Engineer: Which surface of the target does this nanobody cover? The target is shikimate kinase from Bacillota, and numbering runs sequentially along each chain, not by an antibody scheme.

Target: MKNIVLIGIMGCGKTTIAKLLADKLQRPVIDTDEYIVEKYQQTIQEMFEVSEEYFRNKETEACKDIARLDGHIVSTGGGVVLNSLNIDYLKQNGIIIYIDRPIDNILIDVETSTRPLLKEGPQKLFDLKKQRHQLYLDACDAHLINNDTIENIIDKIMELIKK

Starting binder: AVQLQASGGGFVQPGGSLRLSCAASGFDFRYAFLGWFRQAPGKEREFVSYIAIDTGSPYYADSVKGRFTISRDNSKNTVYLQMNSLRAEDTATYYCAKDTGYFDGEGGEAIRYWGQGTQVTVSS

Co-folded model of the target and the binder:
């Protein structure tokens, strides 16, 4: 049974969608960043203090490990697409779904006082998406727009995996 | 290792200009997000400007928009902050920073590498 792997930038809905989908399908959920923290007993910040490459190598090892699982709903870090090897591993036993949420919709949902990125202005989200959008498109098996209700995107995913 | 070498601070009268430089190494400059933050005595560090290196697309805090210009020189792996029409409230230690590209944490917390600061003092 293939894993269902969600990719996309922060605020696209990956974590919420993964939890709801897992409940609906009665499947386990795994988050790549949480997996990395648990496996290596380091915070993400501590890993970056060693180096960015150090974290990215652990991220690749996590993708390799997760590729061996069956029937999981996988929520990934937004930067997982920065190394195509990560995607190669995840595709071995998974369907990769790009959850594409318009930046304007993300900004509506985000409280600016609790999001340091938005204190620096919303432009960084646009620039980040511009930089990564093609990488998500190249990586995914399916591209879904999340511009409506949570129920709408869950229904789209359910129709996709039915085939 | 990531290295960020900020320079170009100094003393200037109100209405004057300064140009800060941040020489960068230890990472792929072409796709980085680099920026400037500042910290005045007794205040929290605040965002000033960033630039997306690949496009040259800049962004500014409202307090400096129209007076400051961020730019880059890819041949020198360097980012610049041209500060014009300086005011007393621009007095601060200015820091160059590189975002790590990690934005998936709770609350959009960015992890950054920081250079040492350069002092800018605007005084009549």
């Amino acid at each position: 049974m293939k894993n269902i792997v969600l990719i996309g930038i922060m605020g696209c809905g990956k974590t919420t969608i993964a939890k709801l989908l897992a409940d609906k399908l009665q499947r386990p959920v795994i988050d790549t960043d949480e997996y990395i923290v648990e496996k290596y007993q380091q915070t993400i910040q501590e890993m970056f203090e060693v180096s960015e490459e150090y974290f990215r190598n652990k991220e690749t090892e996590a993708c390799k490990d997760i590729a061996r699982l069956d029937g999981h709903i996988v929520s990934t870090g937004g930067g997982v697409v920065l190394n195509s090897l990560n995607i190669d591993y995840l595709k071995q036993n998974g369907i990769i779904i790009y959850i594409d949420r318009p930046i304007d919709n993300i900004l509506i949902d985000v409280e600016t006082s609790t999001r340091p990125l938005l204190k620096e202005g919303p432009q960084k989200l646009f620039d980040l998406k511009k930089q990564r959008h093609q990488l998500y498109l190249d990586a995914c098996d399916a591209h879904l727009i999340n511009n409506d209700t949570i129920e709408n995107i869950i229904d789209k995913i359910m129709e996709l995996i039915k085939k | 290792a990531v290295q960020l070498q900020a320079s170009g601070g100094g003393f200037v009268q109100p209405g004057g200009s300064l140009r800060l430089s941040c020489a960068a190494s230890g990472f792929d400059f072409r796709y980085a997000f680099l920026g400037w933050f500042r910290q005045a005595p007794g205040k929290e560090r605040e965002f000033v400007s960033y630039i997306a290196i690949d496009t040259g697309s800049p962004y500014y805090a409202d307090s400096v928009k129209g007076r400051f210009t961020i730019s880059r020189d890819n041949s020198k792996n360097t980012v610049y902050l041209q500060m014009n029409s300086l005011r007393a409230e621009d007095t601060a230690t200015y820091y160059c920073a590189k975002d790590t590209g990690y934005f998936d944490g709770e609350g959009g917390e960015a992890i950054r590498y920081w250079g040492q600061g350069t002092q800018v003092t605007v005084s009549s």

Analyst: A mostly helical one. It includes a hydrophobic patch around target I44, F48 and F55, and a stretch from L117 to R132 that mixes leucines with charged and polar residues. Every structure and outcome here is a computed prediction, not a laboratory measurement. Each design is compared with the reference, the best one so far.

Engineer: If the F33Y+Y59P variant were made, would it lose grip on the target?

Analyst: Yes, its predicted grip loosens greatly. In the reference, binder F33 in CDR1 rests against target D127, L128 and Q131, while Y59 in CDR2 covers target E120, G121 and Q123. The variant has no reliable placement. The added hydroxyl could crowd the interface, or proline could distort the backbone, but their effects can't be separated.

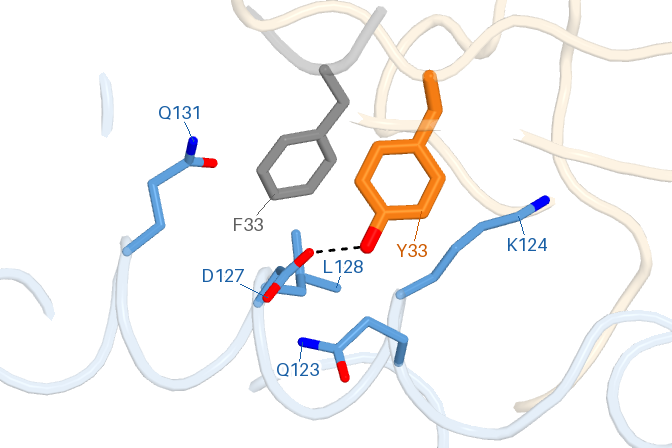
F33Y, with the old side chain gray, the new one orange, and target Q123, K124, D127, L128 and Q131 blue. These views use one predicted model apiece and draw its polar contacts as dashes; only those that persist from model to model count as bonds in the text.

Engineer: Should D99L go into the affinity-maturation round?

Analyst: No; it is predicted to undermine binding severely. Binder D99 in CDR3 forms a salt bridge with target K124, despite lying near the like-charged E120. Leucine leaves the binding mode uncertain, suggesting that the bridge is worth more than any relief from repulsion.

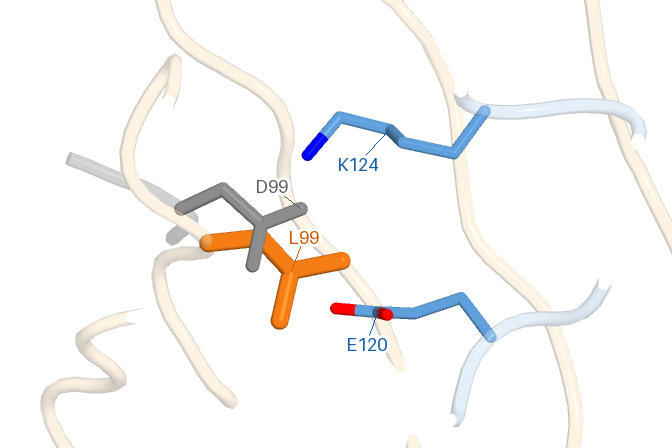
D99L beside target E120 and K124.

Engineer: Would Y113W tighten or loosen the grip?

Analyst: Loosen it, by the prediction. Binder Y113 in CDR3 leans on target F48 and hydrogen-bonds to the backbone of F48 and E52. Tryptophan is larger and lacks the hydroxyl, so it may not reproduce those bonds, though no dependable structure emerges to confirm that.

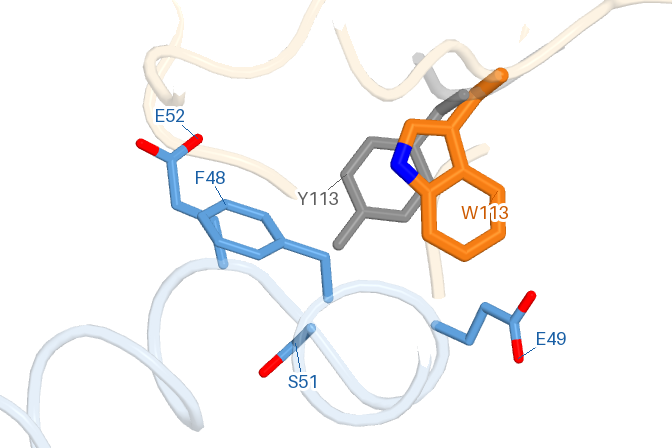
Y113W with target F48, E49, S51 and E52.

Engineer: Explain how T100R changes binding.

Analyst: It sharply erodes predicted binding. Binder T100 in CDR3 sits against target F48, and with arginine the nanobody finds no convincing position. A long, charged side chain probably fits poorly where a compact one meets an aromatic ring.

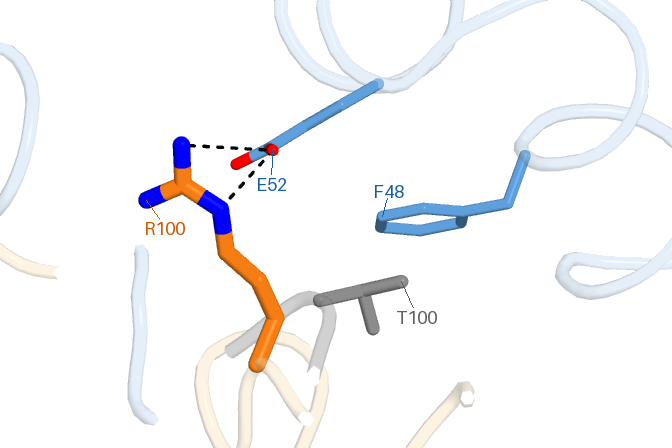
T100R near target F48 and E52.

Engineer: Would S57R be a step backward for this binder?

Analyst: No, more like standing still in predicted binding. Binder S57 in CDR2 only grazes target D127, whereas arginine forms a salt bridge with it. The attraction may be offset by the cost of desolvating and immobilizing a flexible side chain. The starting design remains the reference.

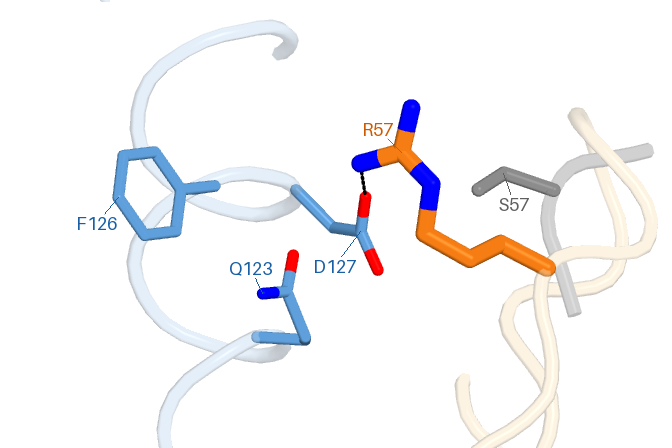
S57R with target Q123, F126 and D127.

Engineer: Will the target be bound less tightly after F33D+D104G?

Analyst: Yes, less tightly, the prediction says, and the arrangement becomes unclear. F33D swaps a ring for a negative charge near target D127. Binder D104 in CDR3 has no consistent partner on the target, but glycine could make its loop floppier. Either mutation might contribute.

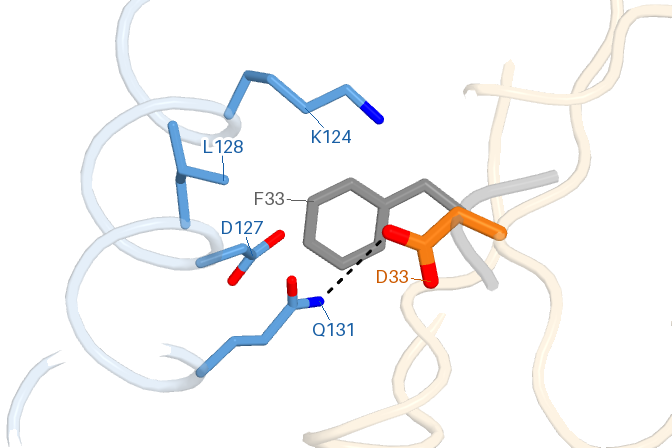
F33D facing target K124, D127, L128 and Q131.

Engineer: Would an R112G variant lose its grip?

Analyst: Yes, its computed grip is far looser. Binder R112 in CDR3 pairs with target E120 while lying near the positive K124. Glycine removes that salt bridge and frees the backbone, either of which could explain why no trustworthy complex results.

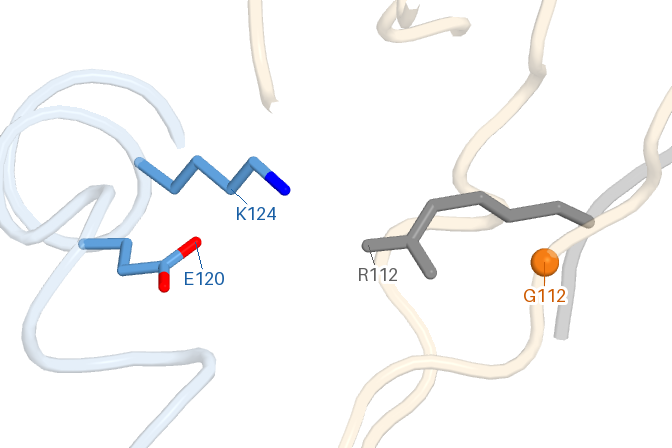
R112G beside target E120 and K124.

Engineer: Does Y102V belong in the affinity-maturation round?

Analyst: No; it is expected to weaken binding greatly. Binder Y102 in CDR3 nestles against target I44, F48 and F55 and hydrogen-bonds to target D33. The valine variant can't be placed with confidence. Valine is hydrophobic too, but it has no hydroxyl and is probably too short to fill the space.

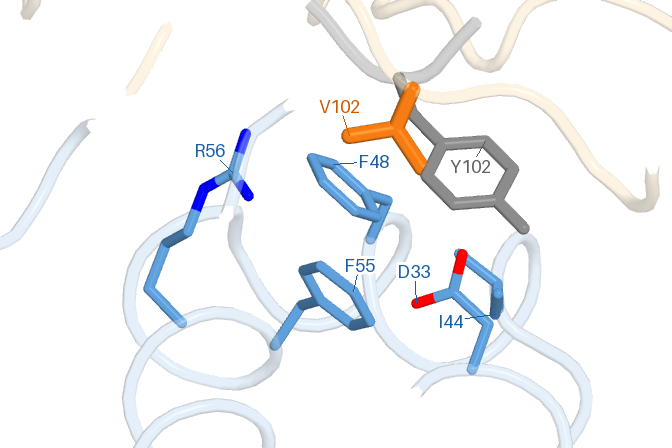
Y102V among target D33, I44, F48, F55 and R56.

Engineer: Would S57N tighten or loosen the grip?

Analyst: Neither, going by the prediction, so the reference stays. Asparagine turns serine's glancing contact with target D127 into a hydrogen bond. As with arginine, an extra polar interaction here brings no clear benefit, perhaps because water serves D127 about as well.

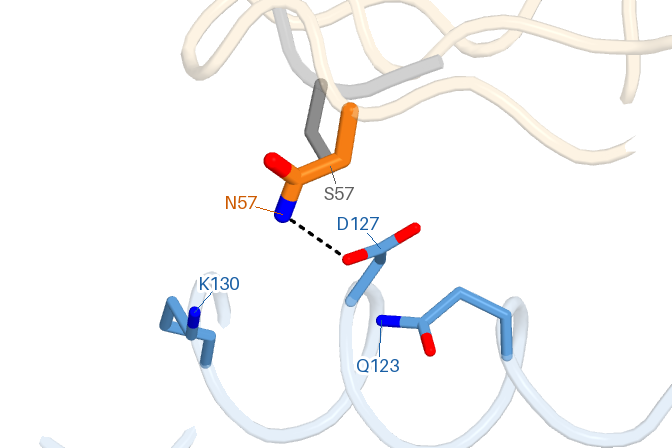
S57N with target Q123, D127 and K130.

Engineer: Briefly, how does F103Y change binding?

Analyst: It boosts predicted binding, and this design becomes the reference. Binder F103 in CDR3 touches target M10, L117, K124 and L128, while tyrosine keeps only M10 and L128. The hydroxyl may suit the partly polar surroundings, but the contacts don't explain the gain.

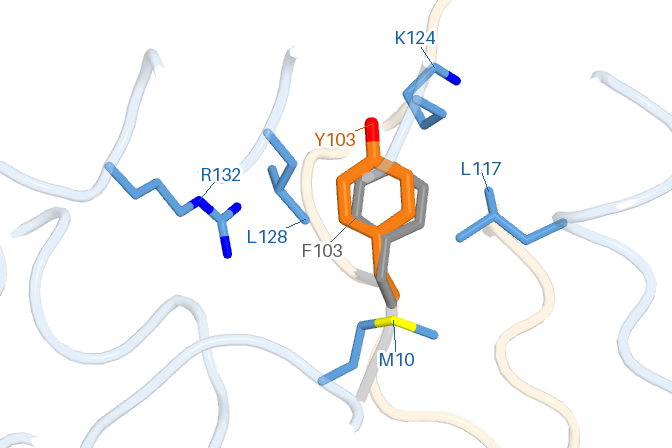
F103Y among target M10, L117, K124, L128 and R132.

Engineer: Would adding P58T+G105S be a step backward?

Analyst: No, a step forward in modelled binding, and both mutations join the reference. Neither original residue has a steady target contact. Now binder T58 in CDR2 brushes target Q123, and S105 in CDR3 hydrogen-bonds to target T15 and, backbone to backbone, to G11.

Elsewhere, binder A52, T55 and S57 gain contacts with target D127, K130 and Q123, respectively. Binder D104 loses its contacts in the previous reference with target G77 and G78, but also escapes the like charge of target D33. Both loops seem to resettle, and neither mutation can be credited alone.

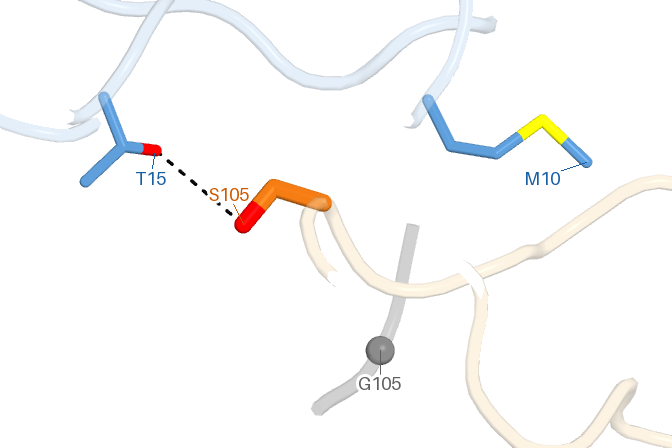
G105S near target M10 and T15, with the old binder laid onto the new pose.

Engineer: Will the target be held less tightly after Y59L?

Analyst: Yes, the computed hold is weaker, so tyrosine stays. Binder Y59 spans target E120, G121, P122 and Q123, whereas leucine reaches only E120. Binder S57 also trades its hydrogen bond to Q123 for simple contact. A broad, flat ring seems to cover this stretch better than a branched chain.

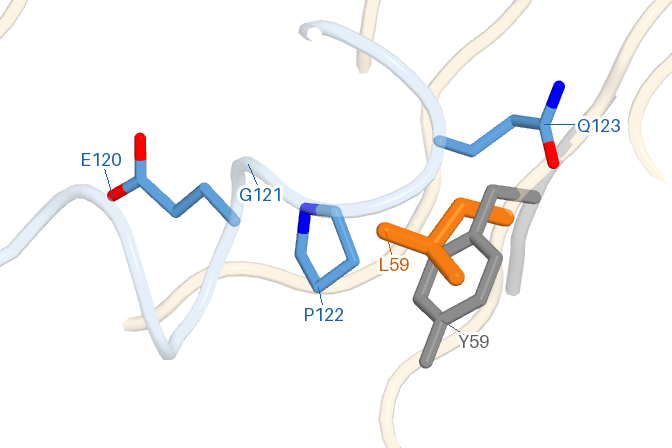
Y59L against target E120, G121, P122 and Q123.

Engineer: If F33K+T100Q were made, would it lose grip?

Analyst: Yes, a great deal in the prediction, with no settled binding mode. In the reference, binder F33 contacts target K124, D127, L128 and Q131, and binder T100 meets target F48. Lysine puts a positive charge near K124, and glutamine brings a longer polar chain to F48. Both are plausible causes.

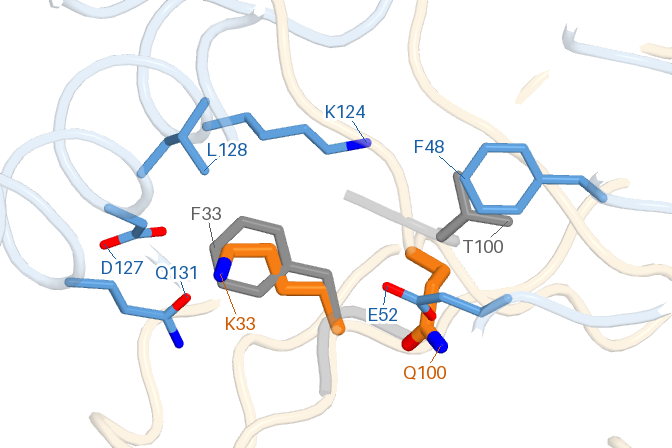
F33K+T100Q laid onto the earlier design's pose, with target F48, E52, K124, D127, L128 and Q131.

Engineer: Should R112D go into affinity maturation?

Analyst: No; modelled binding suffers badly, and the complex is poorly defined. Aspartate replaces arginine's salt bridge to target E120 with a likely repulsion, and nearby target K124 apparently can't compensate. Together with R112G, this suggests the pairing with E120 matters.

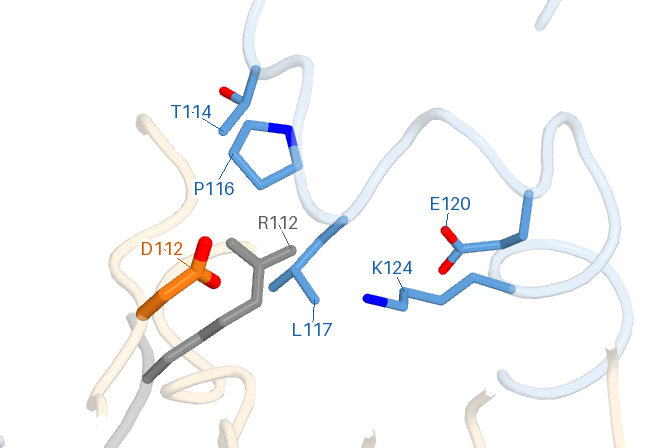
R112D with target T114, P116, L117, E120 and K124.

Engineer: Would F33D alone tighten or loosen the grip?

Analyst: Loosen it greatly, as computed. Aspartate gains a salt bridge to target K124 but gives up the ring's packing. Binder Y31 and D54 lose their hydrogen bonds to target Q131, and binder A52 leaves target D127, although binder Y103 regains target L117. The ring probably helps seat its neighbors on this helix. The milder drop with F33D+D104G is relative to a different reference, so it doesn't show that D104G helps.

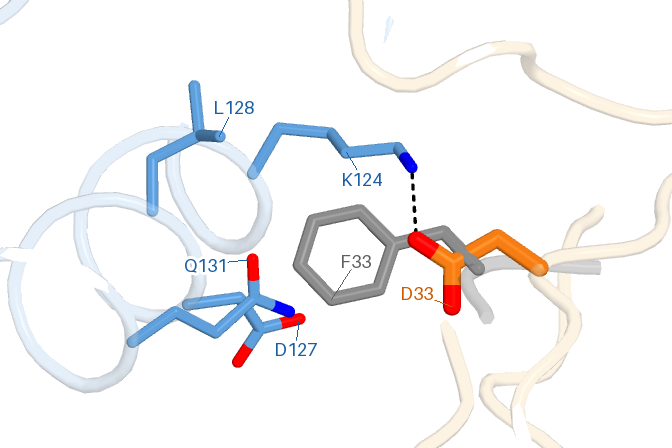
F33D beside target K124, D127, L128 and Q131.

Engineer: How does A110P change binding?

Analyst: It boosts predicted binding and enters the reference. Binder A110 in CDR3 has no lasting target contact, while proline rests on target L117. Binder G101 gains a backbone hydrogen bond to target R56, and binder Y50 settles against target D127. Binder S57 now touches target Q123 without its hydrogen bond. Proline may both supply hydrophobic surface and stiffen the loop in a useful shape.

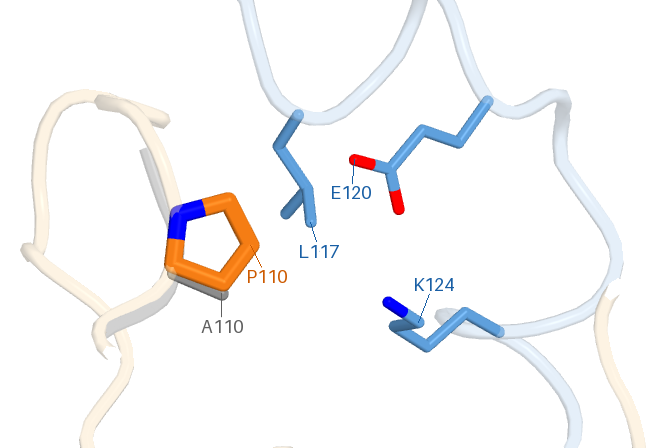
A110P near target L117, E120 and K124.

Engineer: Which design is best overall?

Analyst: The one carrying P58T+F103Y+G105S+A110P. It is predicted to bind far better than the start, with a confidently modelled interface.

Its sequence: AVQLQASGGGFVQPGGSLRLSCAASGFDFRYAFLGWFRQAPGKEREFVSYIAIDTGSTYYADSVKGRFTISRDNSKNTVYLQMNSLRAEDTATYYCAKDTGYYDSEGGEPIRYWGQGTQVTVSS

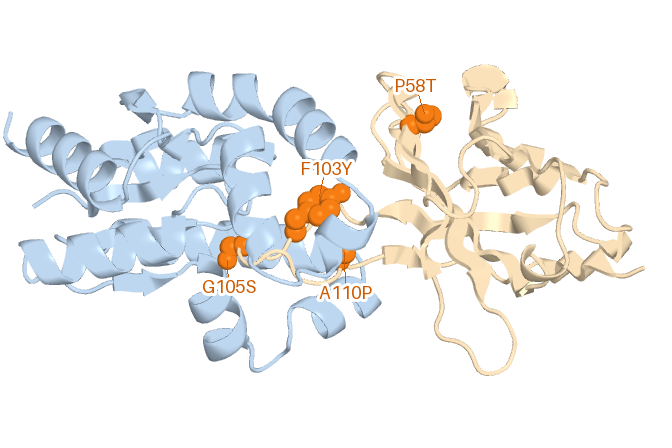
The whole final complex, with the target pale blue, the binder pale orange, and side chains that differ from the start as orange spheres.

Engineer: So what does this target want from a binder?

Analyst: The predictions favor aromatic rings at several binder positions: phenylalanine at 33 against the target helix bearing L128, and tyrosines at 59 over target E120 to Q123, at 102 between target D33 and the hydrophobic patch, at 103 beside target L128, and at 113 by the backbone of target F48 and E52. They also favor complementary charges, with binder D99 facing target K124 and binder R112 facing target E120.

Within CDR3, they prefer compact threonine at 100 and proline at 110. Binder T58 and S105 are supported only as a pair, while position 57 accepts serine, asparagine or arginine about equally.

They argue against a charge at binder position 33, arginine at 100, tryptophan at 113, smaller aliphatic residues at 59 or 102, and loss of either salt bridge. A new polar contact is not enough by itself to improve predicted binding, especially when it costs the packing of a ring.